Q: A phenylalanine sits on a strand of this target, beside a helical surface carrying both acidic and basic side chains. What is the protein, and what is the binder?

A: The target is a MerR regulatory protein from Actinomycetes, and the binder is a nanobody, numbered sequentially. Every structure and binding effect here is a computed prediction, not a measurement.

Q: Take these as the starting sequences.

Target: MGEGTGEVGGRTMQIGEVAERVGLSLRSIRHYDDVGLVPPSARSEGGFRLYTEDDVERLRRVKHIVPLGFSLEETSRMLELLESGAVGDDPAVLDGFLERARRGRETLARKLAQADELLAELEGLAH

Nanobody: EVQLVESGGGVVQPGGSLRLSCVASRIDFEDYDLAWYRQTPGNQRDWLATIGYDGGTSYADSVKGRFTVSRDNAKNTVYLQMNSLRPEDTALYYCRDGDYNYWGQGTLVTVSS

This is the structural model for those sequences.
């Protein structure tokens, strides 16, 4: 989709390509811009959002973090921690994020088990 | 895939007005940013106006105050109201989707004295 020019070096993409690559909806990606979590690196003259490969990687991380139950502020803090390499500047903060992530994983595991129970019931009816 | 179809072009006198329409199909229209461009022979397409999914608008300096972009989500349509038309506004006018970069076929506006 066009090469990036101006204030960003390297390739940029419009939001549709980003959505396909990350597996997020257009609404989710725009929401993350609107709340300041992952803004596009640039905008075209017409105001269309332009994303870089780094932006795509940030969106991938958001896609993994948010379903675990992190707030937008917590997600932003975690992204900064991961990108800066400043892990452990405050071990209590990192431990808190780990505990929240583990709990989020447990919640997802329960939801998966509930879905499996429904599928088993429905598959039984198809016999 | 997205299909965009422009209409409403025609011949008008200088100082006149015209309203262009762009009907979008095969999209969740209310989620899309849409824009108007125009092109004269031998030149690149020039951006004119954008309307975001949220209704926010922006305009090129050359048309600010004369052109108004709007949308009707119930009709899957974006409009360009063009007032105080000038001979230099003569061009092929295109609708563009800003998310997947699809273009319409264009509609011709001729402003002649």
């Amino acid at each position: 989709m066009g090469e990036g020019t101006g204030e960003v070096g390297g390739r940029t993409m419009q939001i549709g390509e980003v959505a396909e690559r990350v597996g997020l909806s257009l609404r989710s990606i725009r929401h993350y811009d609107d709340v300041g979590l992952v803004p596009p690196s640039a905008r075209s003259e017409g105001g269309f959002r332009l994303y870089t490969e780094d932006d795509v990687e940030r969106l991938r991380r958001v896609k993994h973090i948010v379903p675990l139950g992190f707030s937008l502020e917590e997600t932003s803090r975690m992204l900064e921690l991961l990108e800066s390499g400043a892990v452990g500047d405050d071990p209590a903060v990192l431990d808190g994020f780990l505990e929240r992530a583990r709990r989020g994983r447990e919640t997802l595991a329960r939801k998966l088990a509930q879905a499996d129970e429904l599928l088993a019931e429905l598959e039984g009816l198809a016999h | 895939e997205v299909q965009l179809v422009e209409s409403g072009g025609g011949v008008v006198q200088p100082g006149g007005s015209l309203r262009l329409s762009c009907v979008a199909s095969r999209i969740d229209f209310e989620d899309y940013d849409l824009a108007w461009y125009r092109q004269t022979p031998g030149n690149q397409r020039d951006w004119l106006a954008t309307i975001g999914y949220d209704g926010g608008t922006s305009y090129a300096d050359s048309v600010k105050g004369r052109f108004t972009v709007s949308r009707d989500n119930a009709k899957n349509t974006v409009y360009l109201q063009m007032n105080s038309l000038r001979p230099e506004d003569t061009a092929l006018y295109y609708c563009r989707d800003g998310d997947y970069n699809y273009w319409g076929q264009g509609t011709l506006v001729t402003v002649s004295s």

In the opening round, does Y32H in the binder's CDR1 tighten binding?

A: Yes, predicted binding is tighter, and this becomes the baseline. Tyr32 rests against target Leu26, whereas the smaller histidine only grazes Leu26 and Arg30. Binder Asp33 also loses a salt bridge to target Arg49, and binder Tyr53 a hydrogen bond to target Asp34, so the contacts do not explain the gain.

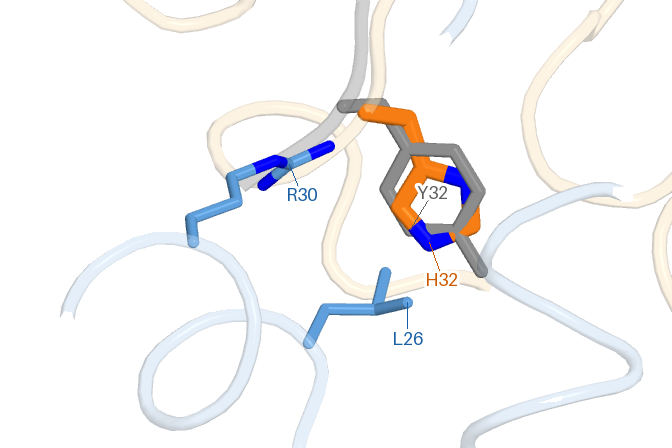
Y32H near Leu26 and Arg30, with the old side chain gray, the new one orange and target residues blue. Only one of the repeated predictions is pictured each time, with dashes for its possible hydrogen bonds; the text goes by what most predictions agree on, which may be fewer bonds.

Q: Do H32Y, D99M and Y100S enhance affinity over the baseline?

A: No, predicted affinity is greatly diminished, and no reliable pose emerges. Besides undoing the previous change, they remove CDR3 Asp99's charge, which pairs with target Arg30, and Tyr100's ring, which covers target Gly16 and Leu26. Their separate effects are unknown.

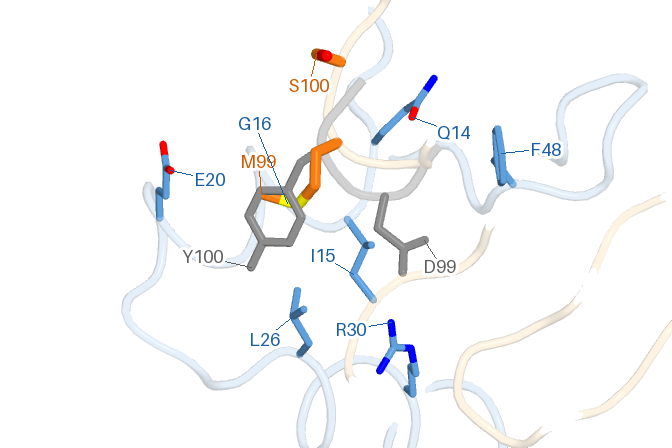
D99M and Y100S near target Gly16, Leu26 and Arg30.

Q: Evaluate D31E, D99L and Y100S: better, worse or equivalent?

A: Worse, as modelled. Glu31 in CDR1 moves its salt bridge from target Arg27 to Arg30. Leu99 keeps the backbone bond to target Gly16 and lies against Ile15 and Leu26, but cannot pair with Arg30. Ser100 trades ring packing for a backbone bond to target Gln14, perhaps a poor exchange.

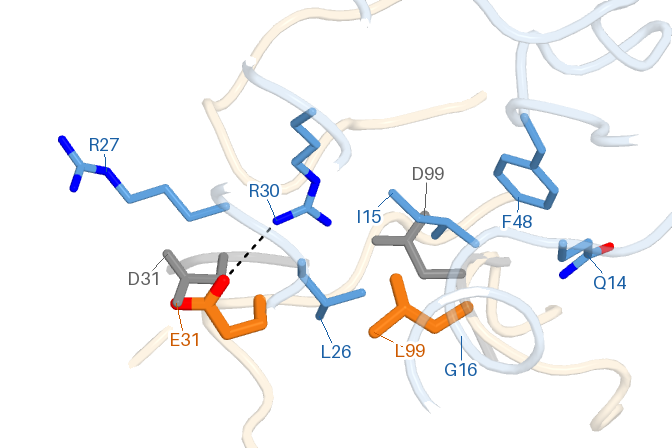
D99L and D31E near target Ile15, Leu26, Arg27 and Arg30.

Q: How does T50V with G98R and N101F rank against the baseline?

A: Far below it in the predictions, with no dependable pose. Valine lacks the hydroxyl that Thr50 in CDR2 offers target Gly46's backbone. In CDR3, Gly98 bonds to target Gln14 through its backbone and Asn101 brushes the same residue; bulkier replacements might crowd that spot.

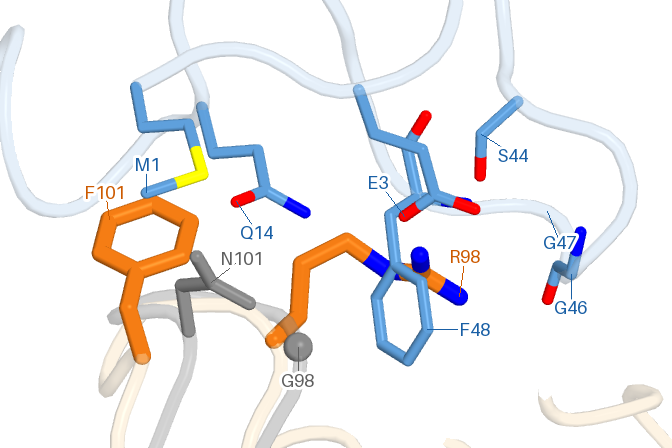
G98R and N101F laid onto the earlier design's pose, near target Glu3, Gln14 and Phe48.

Q: Rate D31E, G98S and Y100H.

A: Harmful, most likely, by prediction. Glu31 pairs with both target Arg27 and Arg30, and Ser98 adds packing on target Phe48. However, His100 leaves target Gly16 and Leu26 for Glu17, and binder Asp99 loses its hold on target Ile15 and Arg30. Those losses may outweigh the gains.

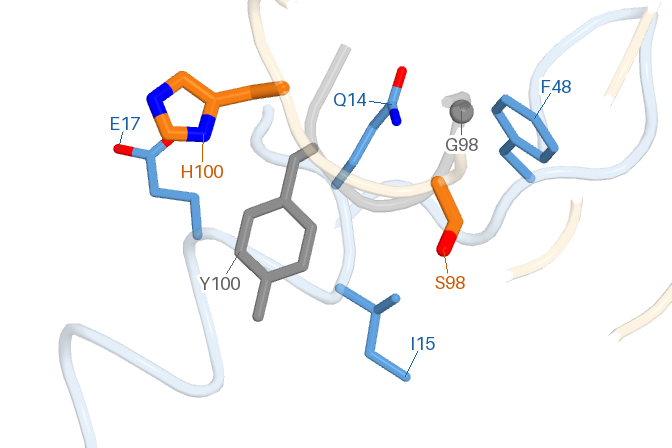
Y100H and G98S near target Gln14, Glu17 and Phe48, with the old binder laid onto the new pose.

Q: Is the target bound less tightly after E30R, H32L and D33V in CDR1?

A: Yes, less tightly in the model. Binder position 30 makes no lasting contact either way, and Leu32 loses histidine's light touch on target Leu26 and Arg30. Val33 still meets target Phe48 but forfeits aspartate's salt bridge to Arg30, a plausible cost.

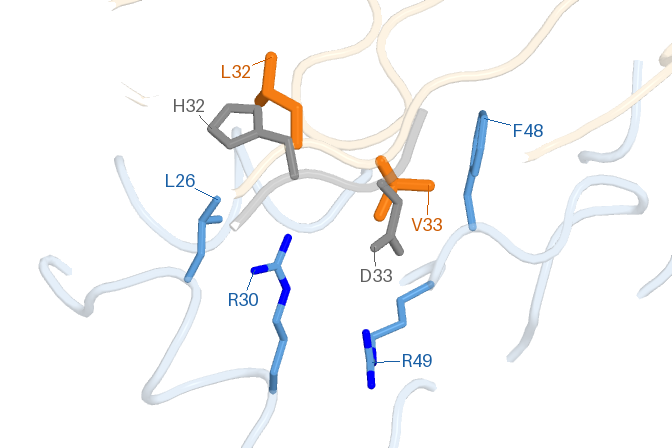
D33V and H32L near target Leu26, Arg30 and Phe48.

Q: Does D97V alone bind more tightly?

A: No, predicted binding is weaker. Neither residue at this CDR3 position engages the target steadily, but neighbouring Gly98 loses its backbone bond to target Gln14, suggesting an effect on loop shape.

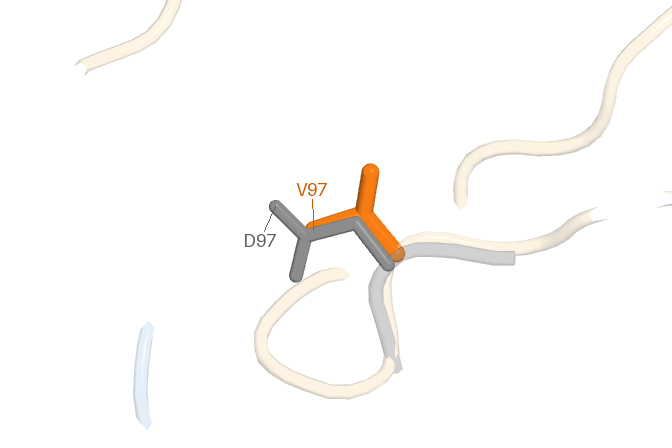
D97V, with no target residue close enough to be drawn.

Q: Do Y53Q and G98N enhance affinity?

A: No, computed affinity falls sharply, and the binder's placement is uncertain. Tyr53 in CDR2 lies against target Arg30, and aromatic rings suit arginine's flat, charged tip. Losing that ring could matter, as could replacing glycine beside target Gln14.

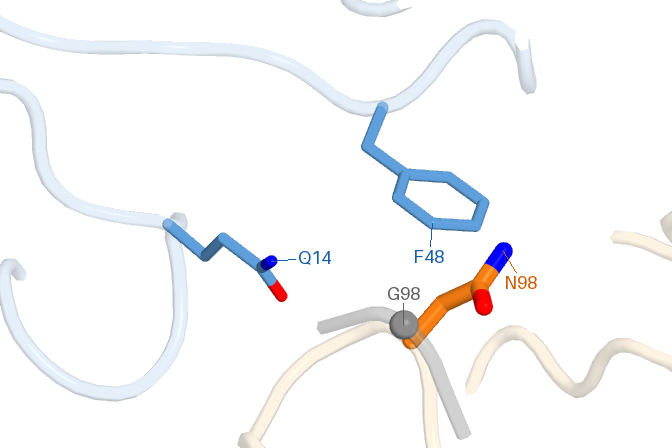
G98N near target Gln14 and Phe48.

Q: Are D33P, G98R and Y100F better, worse or equivalent?

A: Far worse in the predictions, without a trustworthy pose. Proline removes Asp33's salt bridge to target Arg30 and restricts the backbone, while Phe100 keeps a ring but drops its hydroxyl. Both variants with Arg98 fare badly, though neither isolates it.

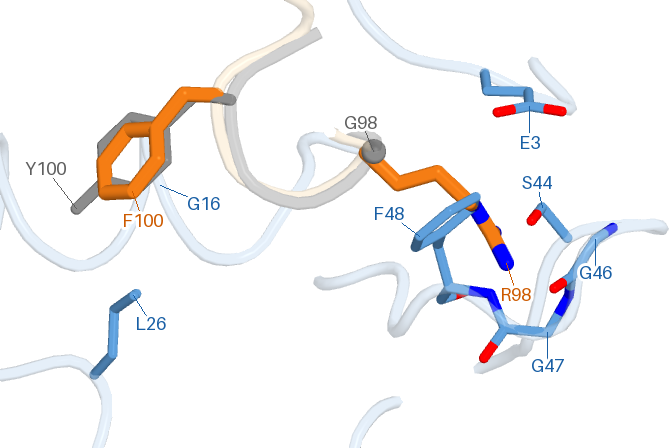
G98R and Y100F laid onto the earlier design's pose, near target Gly16, Leu26 and Phe48.

Q: Where does D97V with G98D rank?

A: Above the baseline in predicted binding, and both changes carry forward. Where Gly98 bonds to target Gln14, Asp98 instead packs on Ile15 and Phe48 and takes over Asp99's backbone bond to target Gly16. Val97 and Asp99 now make backbone bonds to Gln14, so the loop seems to shift along the target. Since D97V alone ranks lower, the gain appears to need Asp98, by itself or with valine.

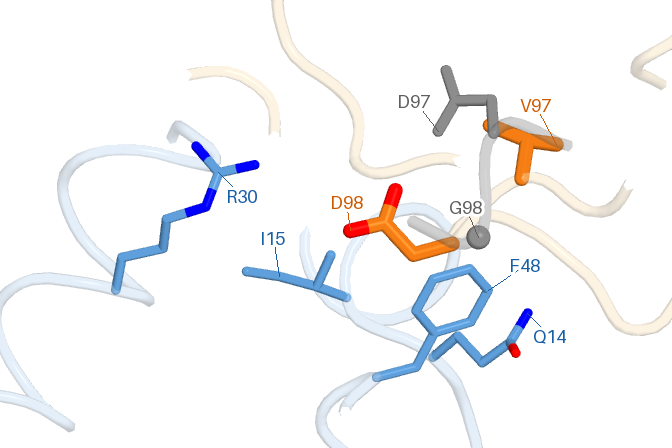
G98D and D97V near target Gln14, Ile15 and Phe48.

Q: Rate D31R.

A: Very harmful, most likely, according to the model. Arg31 keeps aspartate's backbone bond to target Arg30 but brings a positive charge close to target Arg27. Repulsion is the probable cause.

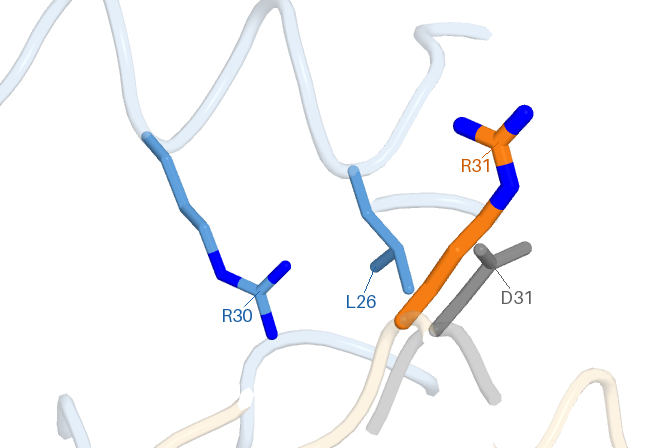
D31R near target Leu26 and Arg30.

Q: Is binding less tight after D31P and Y100G?

A: Yes, it is predicted to be much less tight. Pro31 retains the backbone bond to target Arg30 and adds contact with Leu26, but carries no charge. Gly100 gives up tyrosine's packing on target Glu17 and hydrogen bond to Glu20, and binder Val97 loses its bond to target Gln14. A barer, more flexible CDR3 may contribute.

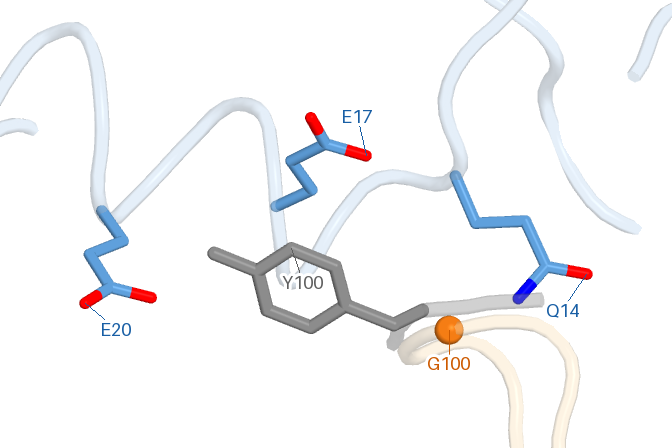
Y100G near target Gln14, Glu17 and Glu20.

Q: Do L34F, D99Y and N101Y tighten binding?

A: Yes, modelled binding is tighter, making this the baseline. Phe34 in CDR1 only skims target Phe48, as leucine does. Tyr99 keeps aspartate's contacts with target Gln14 and Gly16, and adds packing and a hydrogen bond with Glu20. Tyr101 turns asparagine's faint contacts into packing across target Glu3, Gly4, Thr12 and Gln14, with a hydrogen bond to Thr12. Broad rings with hydroxyls plausibly suit this polar surface, though no change is isolated.

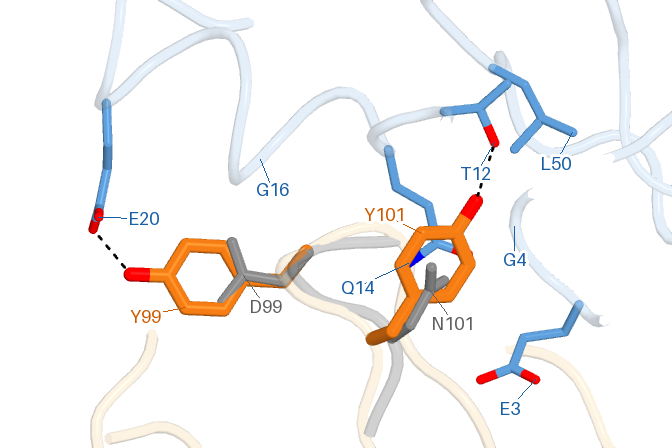
N101Y and D99Y near target Glu3, Thr12, Gln14 and Glu20.

Q: Does R96K enhance affinity?

A: No, predicted affinity is comparable, so Arg96 stays in CDR3. Arginine only grazes target Gln14 and Phe48. Lysine engages both and forms a salt bridge with target Glu3, yet these extra contacts bring no evident benefit.

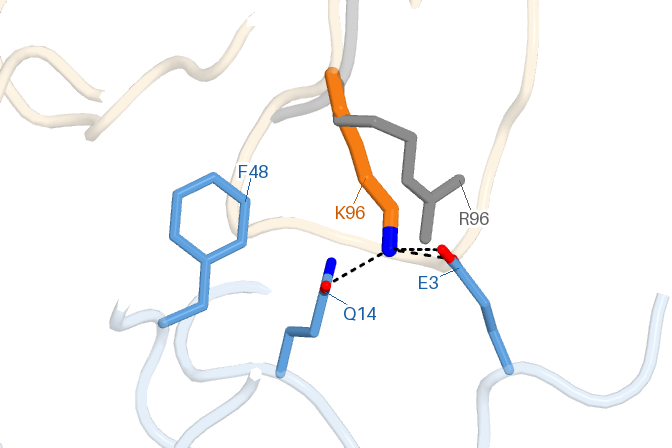
R96K near target Glu3, Gln14 and Phe48.

Q: Evaluate D33Y with Y99D.

A: A far worse binder, as computed, with no convincing pose. Tyr33 puts a large ring where a small residue meets target Phe48, possibly crowding it. Asp99 removes the tyrosine that bonds to target Glu20 and restores a negative charge on that acidic side.

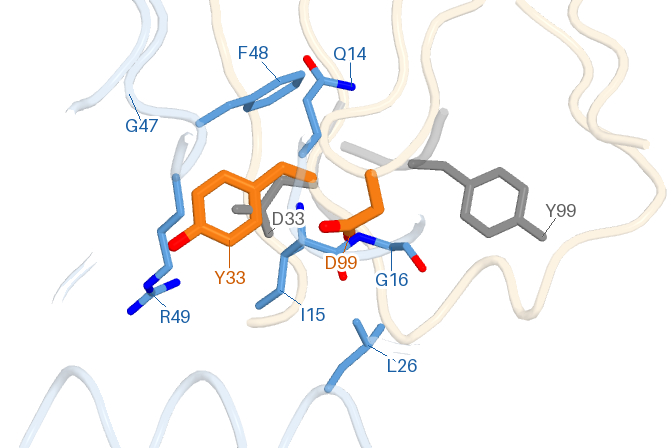
Y99D and D33Y laid onto the earlier design's pose, near target Gly16, Phe48 and Arg49.

Q: How do A35I and Y101H rank?

A: Far below the baseline by prediction, and the pose is unresolved. Ala35 in CDR1 sits against target Phe48, where isoleucine may not fit. Histidine offers a smaller ring than Tyr101 for the patch around target Thr12. Either could be responsible.

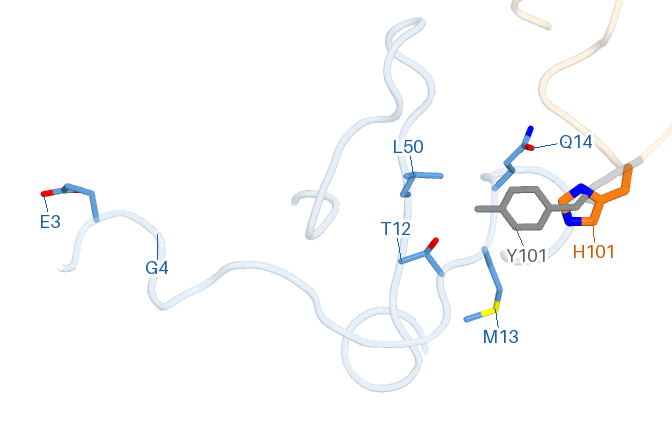
Y101H near target Glu3, Thr12 and Gln14.

Q: Rate D31E on its own.

A: Neutral, most likely, in the model, so Asp31 stays. Glutamate preserves the charge and the backbone bond to target Arg30, while binder Tyr101 loses contact with target Glu3. Either acid seems acceptable here.

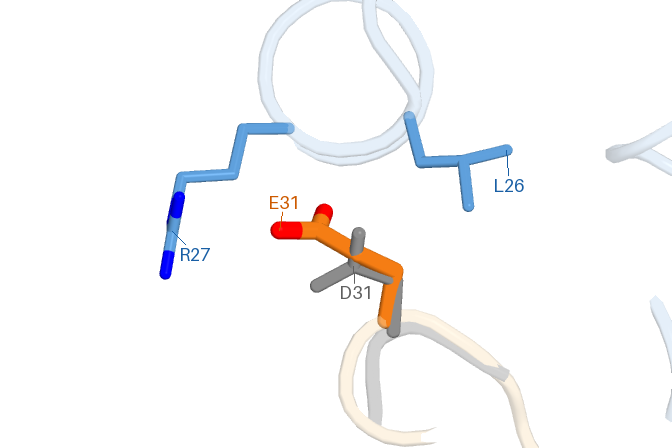
D31E near target Leu26 and Arg27.

Q: Which design is best overall?

A: The one carrying Y32H, L34F, D97V, G98D, D99Y and N101Y. Its predicted binding is far better than the starting design's, and its interface is modelled with confidence.

Its sequence: EVQLVESGGGVVQPGGSLRLSCVASRIDFEDHDFAWYRQTPGNQRDWLATIGYDGGTSYADSVKGRFTVSRDNAKNTVYLQMNSLRPEDTALYYCRVDYYYYWGQGTLVTVSS

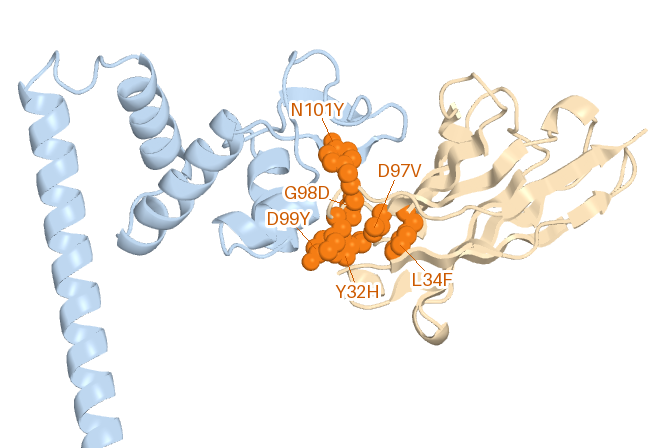
The whole final complex, with the target pale blue, the binder pale orange and side chains that differ from the start as orange spheres.

Q: What does this target want from a binder?

A: The predictions favor a CDR3 whose backbone bonds to target Gln14 and Gly16, with Val97 beside an Asp98 that packs on target Ile15 and Phe48. They favor tyrosines at binder positions 99 to 101, the first two bonding to target Glu20 and the third covering the Thr12 patch.

Elsewhere in the binder, they favor an acid at 31, histidine at 32 against target Leu26, and small residues at 33 and 35 against target Phe48. Binder Tyr53 rests on target Arg30, Thr50 and framework Trp47 meet the target's Gly46 loop, and framework Trp103 bonds to target Glu3.

The clearest thing to avoid is a positive charge at binder position 31, near target Arg27. Arginine at 98, bulk at 33 or 35, and loss of the CDR3 tyrosines also look unfavorable, though that evidence comes only from combined changes.